Scientist: The target is a bacterial SGNH hydrolase-type esterase domain-containing protein, possibly just one domain of it.

Target sequence: MNSSYDNSLTKYADGMAISYKLISDLSYCMENINTHFSFVGGRINFSLLNDTKFVDSDHENISFDATNFIKSLLDNRICRNDDVVIYMGDSLTNNGYEFCLNDLLKIIPFIVREIPQHHYVLFKDFKKIIYISFENEIKFGVIN

The starting design, an 88-residue minibinder: MKEFAKEARENDMSEEELRELAERVMREIYKVADKIVELKPGYGYRMVGMIETDDERIKELLEEYRELKKEMSIVQDEITEKIQEARQ

Predicted structure:
């Protein structure tokens, strides 16, 4: 079932001709997240992850900072443009959205500005994750 | 709290004002969710609404959580209506 925010996201993607696959059943993604990541205070515990990177942003700069954070991961060869990622929110969006990382870059400015929730970008290898909090914290980590 | 839904409906709010209200509701939702996961650790926020428990403290917090989610749904509906009005 789509929320208002799911509809807003897909309208934006379609209007910008951004390719994605809708994931209406997130049960296997959630099972993998719960298996590979620990939670503290409702959030992924980044202290248990390797190769962590953190940026503190704010409402004014979050679109710019999230975009540049991902570009920095690309520039440092931590990830690739053709990596497949799954976007999920934890409160307002019901579906997951699969993108090539290059396509995610086109829509992430919209997502982080317009959808007031915590955001997960899970790489499909289930080893790397980007987290962008409602408080505009940007975090990356790799499972051990 | 019914207060957020009432604010959304009764004040002829602009799209921008409704988005700010939605952020305020989300702050309250996350505050309640934080109290729940403090009492029952190991859950991410996405799973909070599915917690089953006999602990009376957690039951009360879950009721508050569900009430706020209802209010958020109303605020979301008002945002949708405001967007549709602007397109007409």
């Amino acid at each position: 079932m789509n929320s208002s925010y799911d509809n807003s996201l897909t309208k934006y993607a379609d209007g910008m001709a951004i390719s994605y696959k809708l994931i209406s059943d997130l049960s296997y993604c959630m099972e993998n997240i719960n298996t590979h990541f620990s939670f503290v205070g409702g959030r992924i515990n980044f202290s248990l992850l390797n190769d962590t990177k953190f940026v503190d942003s704010d409402h004014e700069n979050i679109s710019f900072d999230a975009t540049n954070f991902i570009k920095s991961l690309l520039d440092n060869r931590i990830c690739r443009n053709d990596d497949v990622v799954i976007y999920m929110g934890d409160s307002l969006t019901n579906n997951g959205y699969e993108f090539c990382l290059n396509d995610l870059l086109k829509i992430i400015p919209f997502i982080v500005r317009e959808i007031p929730q915590h955001h997960y970008v899970l790489f499909k290898d289930f080893k790397k994750i980007i987290y962008i909090s409602f408080e505009n914290e940007i975090k990356f980590g790799v499972i051990n | 709290m019914k207060e957020f839904a009432k604010e959304a409906r009764e004040n002829d709010m602009s799209e921008e004002e409704l988005r700010e209200l939605a952020e305020r509701v989300m702050r309250e939702i996350y505050k309640v969710a934080d109290k729940i996961v403090e009492l029952k650790p190991g859950y991410g926020y996405r799973m909070v609404g599915m917690i089953e428990t006999d602990d009376e403290r957690i039951k009360e917090l879950l009721e508050e959580y569900r009430e706020l989610k209802k209010e958020m749904s109303i605020v979301q509906d008002e945002i949708t209506e405001k967007i549709q009005e602007a397109r007409q």

What does the site look like?

Colleague: It spans target loops around Gly42, Asp90, His118 and Phe134, along with helices bearing Tyr5, Met30 and Glu114. Every structure and outcome here is computed, and none is measured in an experiment.

Scientist: The first variant is Ala8Leu + Arg46Leu. Binder Ala8, in helix 1, has no steady target contact. Arg46, in helix 3, lies against target Met30 and Asp90 and hydrogen-bonds to the backbone of Gly89, Thr93 and Asn94. How does this compare with the start?

Colleague: It probably matches it, so the start remains the running best. Leu8 makes no steady contact either. Leu46 meets target Met30, Ile33, Met88, Asp90 and Tyr120, and this largely nonpolar packing may offset the lost hydrogen bonds.

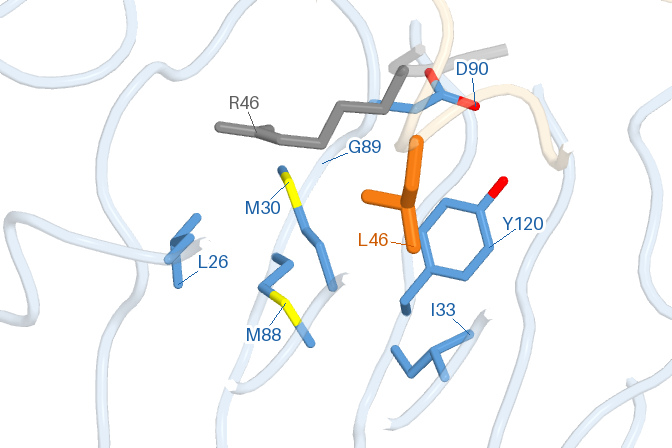
Arg46Leu near target Met30, Ile33, Met88 and Tyr120, with the old side chain gray, the new one orange and target residues blue. Each close-up shows one of several predicted models, with close polar atoms joined by dashes; some don't hold up in repeat predictions, and the text doesn't count them.

Scientist: In binder helix 2, Arg19 forms a salt bridge with target Glu114, and Glu23 rests on target Phe134. Is it fair to say Arg19Leu + Glu23Asp outperforms the running best?

Colleague: No, it is predicted to underperform. Asp23 still reaches Phe134, but Leu19 only grazes Glu114. The missing salt bridge is the likely cost, though this pair cannot separate the two substitutions.

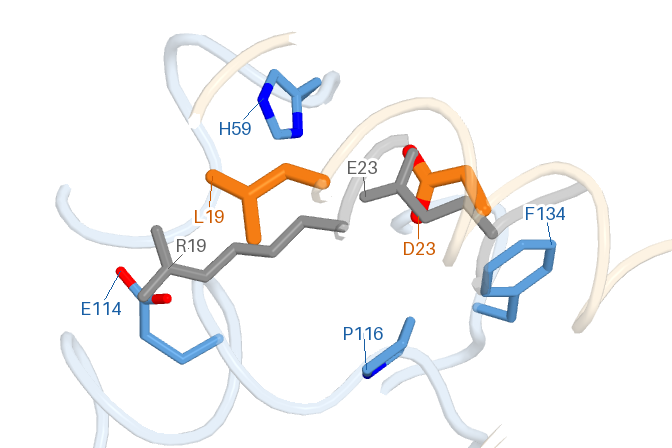
Arg19Leu + Glu23Asp with target His59, Glu114, Pro116 and Phe134.

Scientist: Arg19Lys + Gly44Pro changes that same arginine and a binder loop glycine that skims target Phe39 and Gly42. Is this a worse binder?

Colleague: No, predicted binding is about the same, and neither substitution is kept. Lys19 preserves the salt bridge. Pro44 settles against target Met30 and Phe39, but binder Tyr45 loses its hydrogen bonds to target Gly41 and Gly42, so gains and losses may cancel.

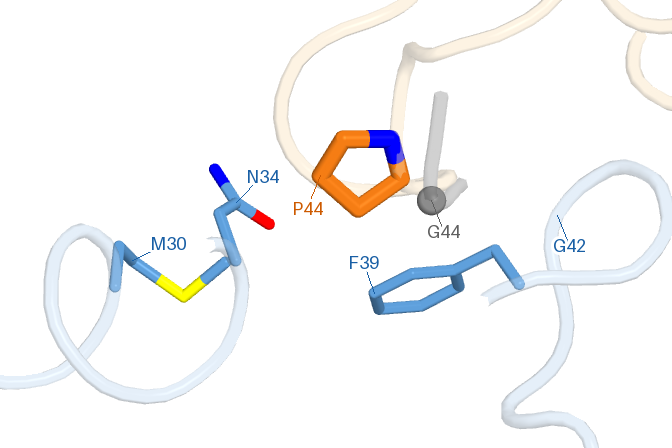
Gly44Pro with target Met30, Asn34, Phe39 and Gly42.

Scientist: Binder Tyr43, in that loop, brushes target Phe39 and Gly42, while Ile79 in helix 4 brushes target Tyr5. Does Tyr43Glu + Ile79Val favour or disfavour binding?

Colleague: Neither, in the prediction, so the running best stands. Glu43 keeps the faint contacts and Val79 has no steady one. Both positions seem peripheral.

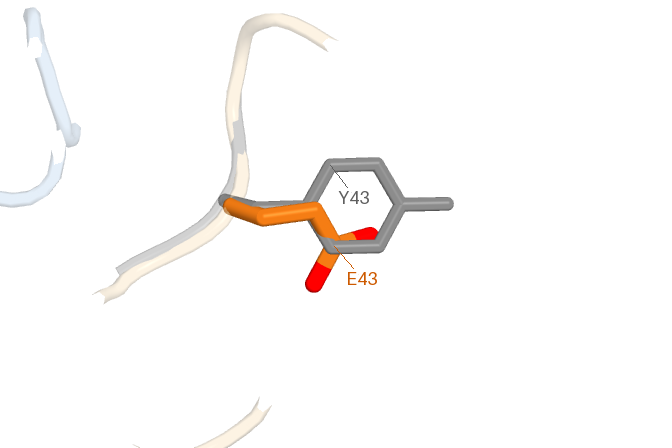
Tyr43Glu, with no target residue near enough to be drawn.

Scientist: Arg19Gln + Met26Phe replaces the partner of target Glu114 and a helix 2 methionine nestled against target Leu92, Pro116 and Phe134. Which way does it push binding?

Colleague: Sharply downward, the prediction says. The binder cannot be placed reliably, so there are no contacts to interpret. Glutamine lacks the charge and a rigid ring may not fit where methionine does, but both explanations are conjecture.

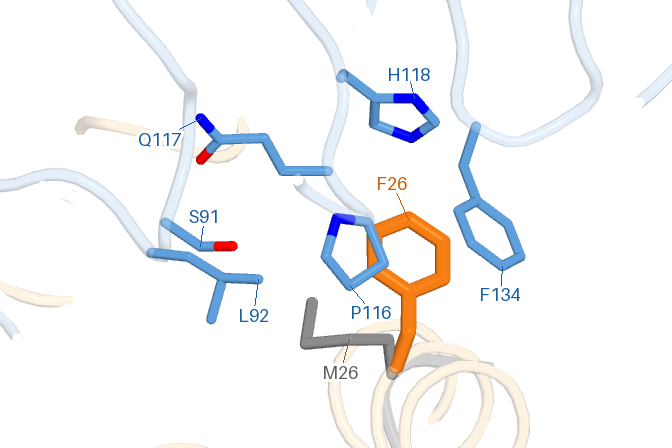
Met26Phe with target Leu92, Pro116, His118 and Phe134.

Scientist: How does Arg19Leu alone, at the salt bridge to target Glu114, compare with the running best?

Colleague: It probably underperforms. Leu19 hardly reaches Glu114, and a new hydrogen bond from binder Glu23 to target His59 does not make up the difference. Since the lysine variant holds level, positive charge seems to be what matters here.

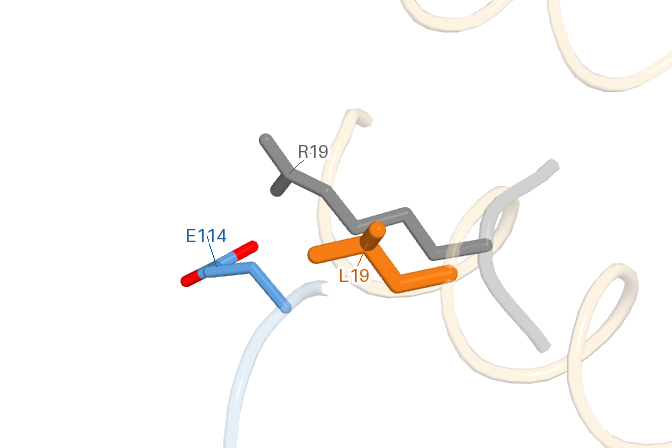
Arg19Leu with target Glu114.

Scientist: Binder Lys69, in helix 4, hydrogen-bonds to the backbone of target Ser91. Does Lys69Gly beat the running best?

Colleague: No, it is expected to do worse. Gly69 has no steady contact, and binder Tyr30 also loses its hydrogen bond to Ser91. Those losses may explain the drop, and glycine could loosen the helix too.

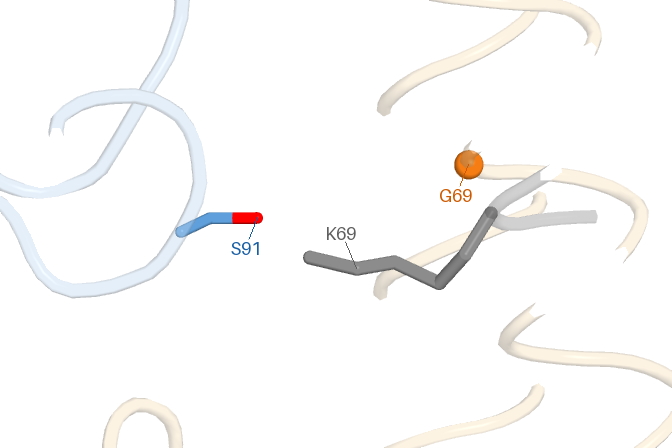
Lys69Gly with target Ser91.

Scientist: Binder Tyr30, in helix 2, hydrogen-bonds to target Asp90, Ser91 and the His118 backbone, and lies against Asp90, Gln117, His118 and Phe134. Is the binder worse after Tyr30Leu?

Colleague: Yes, its predicted binding is far worse. Leu30 retains only the packing with His118 and Phe134. With no ring or hydroxyl, it apparently cannot serve a patch that is both aromatic and polar.

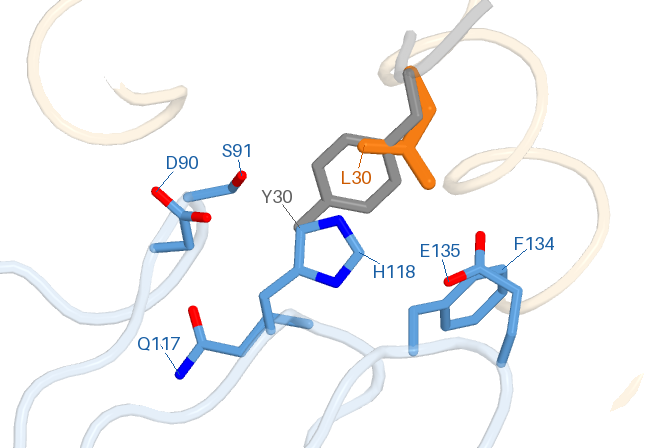
Tyr30Leu with target Asp90, Ser91, Gln117, His118 and Phe134.

Scientist: Binder Met72, in helix 4, sits against target Tyr5 and Leu92. Does Met72Phe help or hinder binding?

Colleague: It hinders modelled binding. Phe72 touches the same two residues, while binder Gln76 gains a hydrogen bond to Tyr5 and binder Met47 leaves target Met30. These contacts offer no clear explanation.

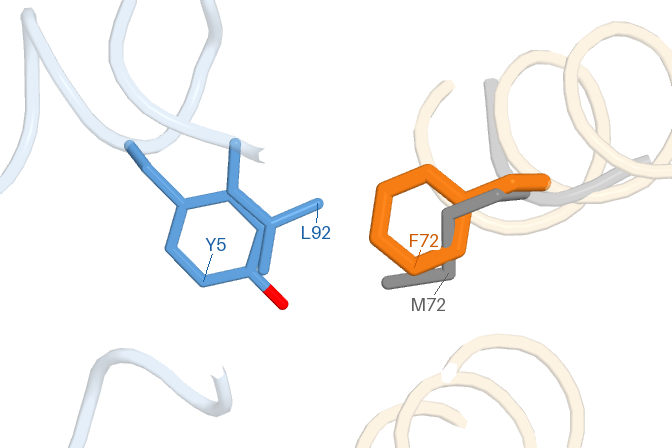
Met72Phe with target Tyr5 and Leu92.

Scientist: Binder Tyr45, in helix 3, hydrogen-bonds to the backbone of target Gly41, pairs backbone to backbone with Gly42, and contacts Gly42, Arg43, Asp90 and His118. Where does Tyr45Glu take binding?

Colleague: Far downward, as computed. Glu45 holds on to Gly42 and hydrogen-bonds to His118, but it gives up most of the packing and puts a negative charge beside Asp90. Binder Tyr30 also loses its bond to target Ser91. Repulsion and the missing ring probably both contribute.

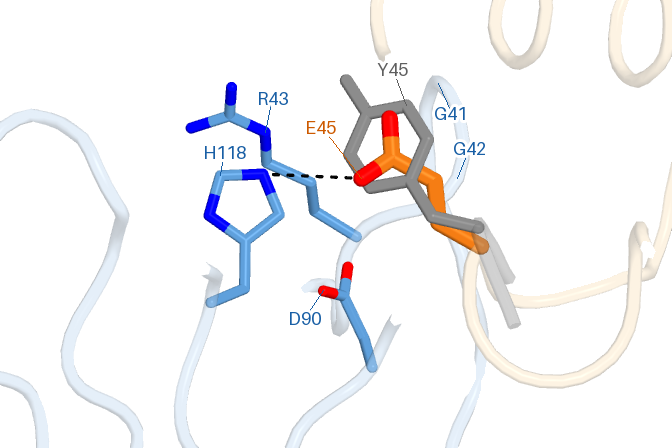
Tyr45Glu with target Gly41, Gly42, Arg43, Asp90 and His118.

Scientist: Back at the binder methionine touching target Tyr5 and Leu92, how does Met72Arg fare against the running best?

Colleague: It probably underperforms by a wide margin. Arg72 keeps Leu92 and hydrogen-bonds to the backbone of target Ser91, but no longer lies against Tyr5. Together with the phenylalanine result, this suggests a preference for a side chain that is both flexible and nonpolar.

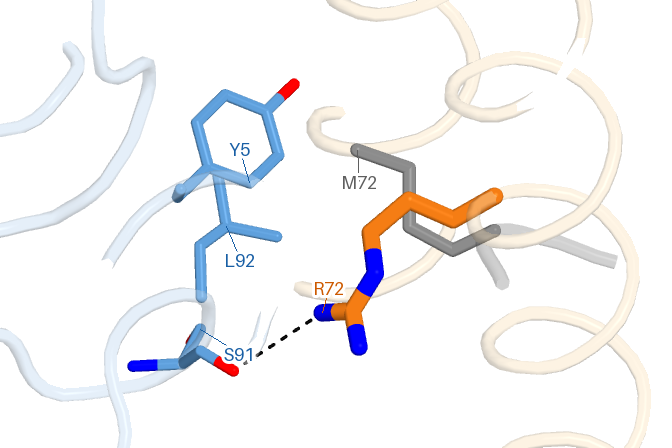
Met72Arg with target Tyr5, Ser91 and Leu92.

Scientist: Ile29Leu + Arg46Ile alters a helix 2 residue with no steady contact, plus the arginine that touches target Met30 and Asp90 and bonds to nearby backbone. Would you say it outperforms the running best?

Colleague: Yes, it is predicted to, and it becomes the running best. Leu29 just grazes target Ser91, while Ile46 fits against target Met30, Ile33, Phe39, Met88, Asp90 and Tyr120. Binder Met50 now meets Met30, and binder Tyr65 and Ser73 hydrogen-bond to the target's Asp90 backbone and Ser4, respectively. Isoleucine's shape may suit this mostly hydrophobic pocket better than leucine's, but each comes with a different second substitution, so the credit stays with the pair.

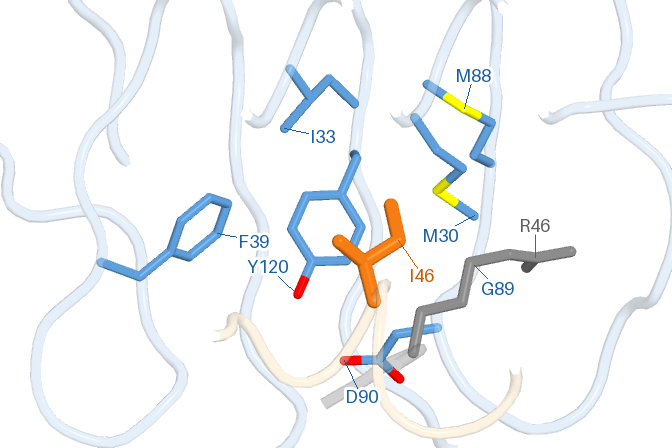
Arg46Ile with target Met30, Ile33, Phe39, Met88 and Tyr120.

Scientist: On this new background, binder Arg19 still pairs with target Glu114. Does Arg19Lys make a worse binder?

Colleague: No, it is expected to bind about equally, so arginine stays. Lys19 forms the same salt bridge, which suggests either positive side chain will do.

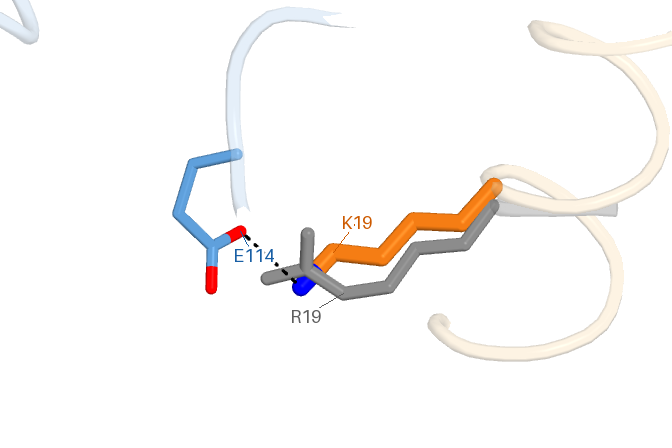
Arg19Lys with target Glu114.

Scientist: Binder Asp77, in helix 4, lightly touches target Ser4. Is Asp77Asn favourable or unfavourable for binding?

Colleague: Neither, by the prediction, and it is not carried forward. Asn77 makes the same light contact, although binder Ser73 loses its bond to Ser4. The negative charge looks dispensable.

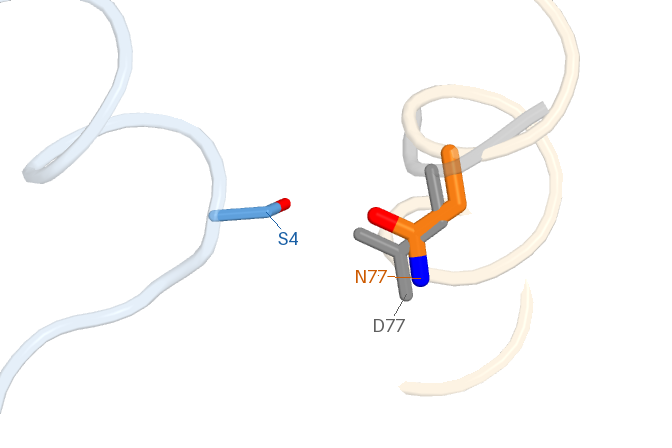
Asp77Asn with target Ser4.

Scientist: Tyr45Arg + Met47Asp replaces two helix 3 residues: the tyrosine spanning target Gly41, Gly42, Arg43, Asp90 and His118, and a methionine against target Met30 and Asn34. In which direction does binding move?

Colleague: Steeply downward in the prediction. Arg45 only skims target Asn34 and Phe39, and Asp47 scarcely reaches target Met30 and Asp90. Two charged side chains seem unable to replace the lost packing, though their separate shares are unknown.

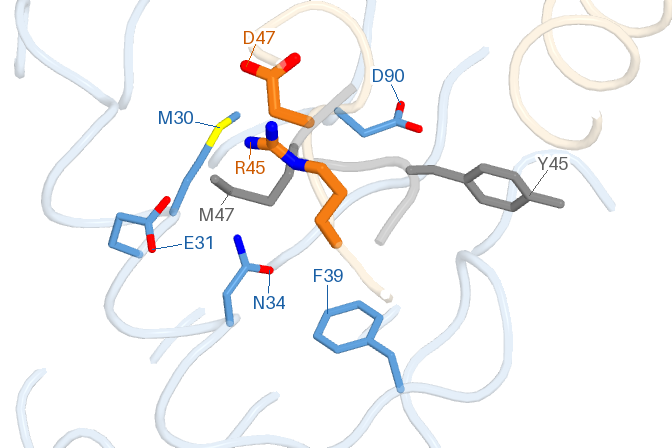
Tyr45Arg + Met47Asp, with the old binder laid onto the new pose, beside target Met30, Asn34, Phe39 and Asp90.

Scientist: Ile46Met + Asp77Glu changes the residue in the target's Met30 pocket and the one brushing target Ser4. How does it measure up to the running best?

Colleague: It probably falls short. Met46 keeps target Met30, Ile33, Phe39 and Tyr120 but loses Met88 and Asp90, and Glu77 has no steady contact. The hydrogen bonds from binder Tyr65 and Ser73 also disappear. A poorer pocket fit is plausible, but either substitution could be responsible.

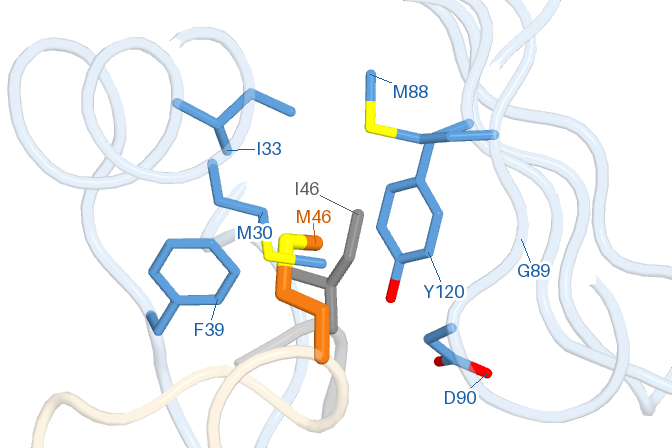
Ile46Met with target Met30, Ile33, Phe39, Met88, Asp90 and Tyr120.

Scientist: Binder Thr80, in helix 4, hydrogen-bonds to target Ser4 in the starting design but has no steady contact in the running best. Does Thr80Leu come out ahead?

Colleague: Yes, it is predicted to bind better, and it is kept. Leu80 only brushes target Ser4 and Ser8. Binder Gln76 switches its hydrogen bond from target Tyr5 to Ser8, and binder Ser73 loses its bond to Ser4. The contacts do not readily explain the gain, though leucine's greater helix propensity might.

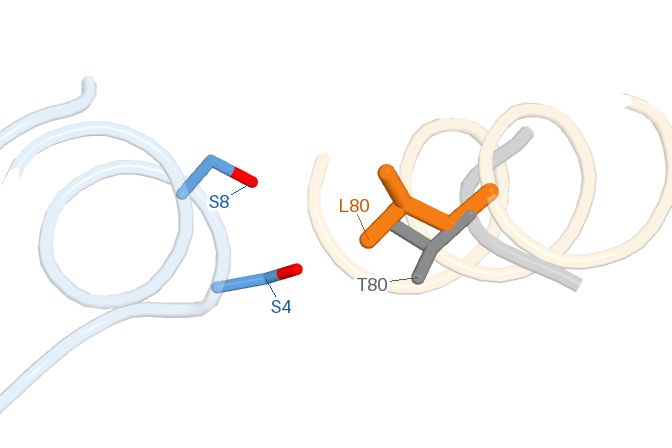
Thr80Leu with target Ser4 and Ser8.

Scientist: Which design is best overall?

Colleague: The one carrying Ile29Leu + Arg46Ile + Thr80Leu. It is predicted to outperform the start, and its interface is modelled with confidence.

Its sequence: MKEFAKEARENDMSEEELRELAERVMRELYKVADKIVELKPGYGYIMVGMIETDDERIKELLEEYRELKKEMSIVQDEILEKIQEARQ

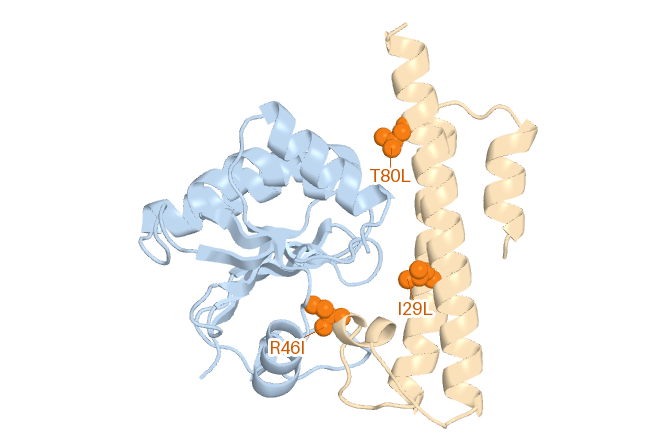
The whole final complex, with the target pale blue, the binder pale orange and side chains that differ from the start as orange spheres.

Scientist: So what does this target want from a binder?

Colleague: The predictions favour tyrosines at binder positions 30 and 45, combining ring packing with hydrogen bonds around target Asp90, His118 and the Gly41 loop. They favour arginine or lysine at 19 for target Glu114, lysine at 69 for the target's Ser91 backbone, and methionine at 72 against target Tyr5 and Leu92. Leucine at 80 helps despite little contact. Isoleucine at 46 in the hydrophobic pocket, alongside leucine at 29, and the methionines at 26 and 47 also look favourable, though only paired substitutions support them.

Binder positions 43 and 79 appear tolerant, and 77 accepts asparagine. The predictions argue against losing the charge at 19, trimming Tyr30 or Lys69, placing a charge at 45, especially a negative one beside target Asp90, and putting phenylalanine or arginine at 72.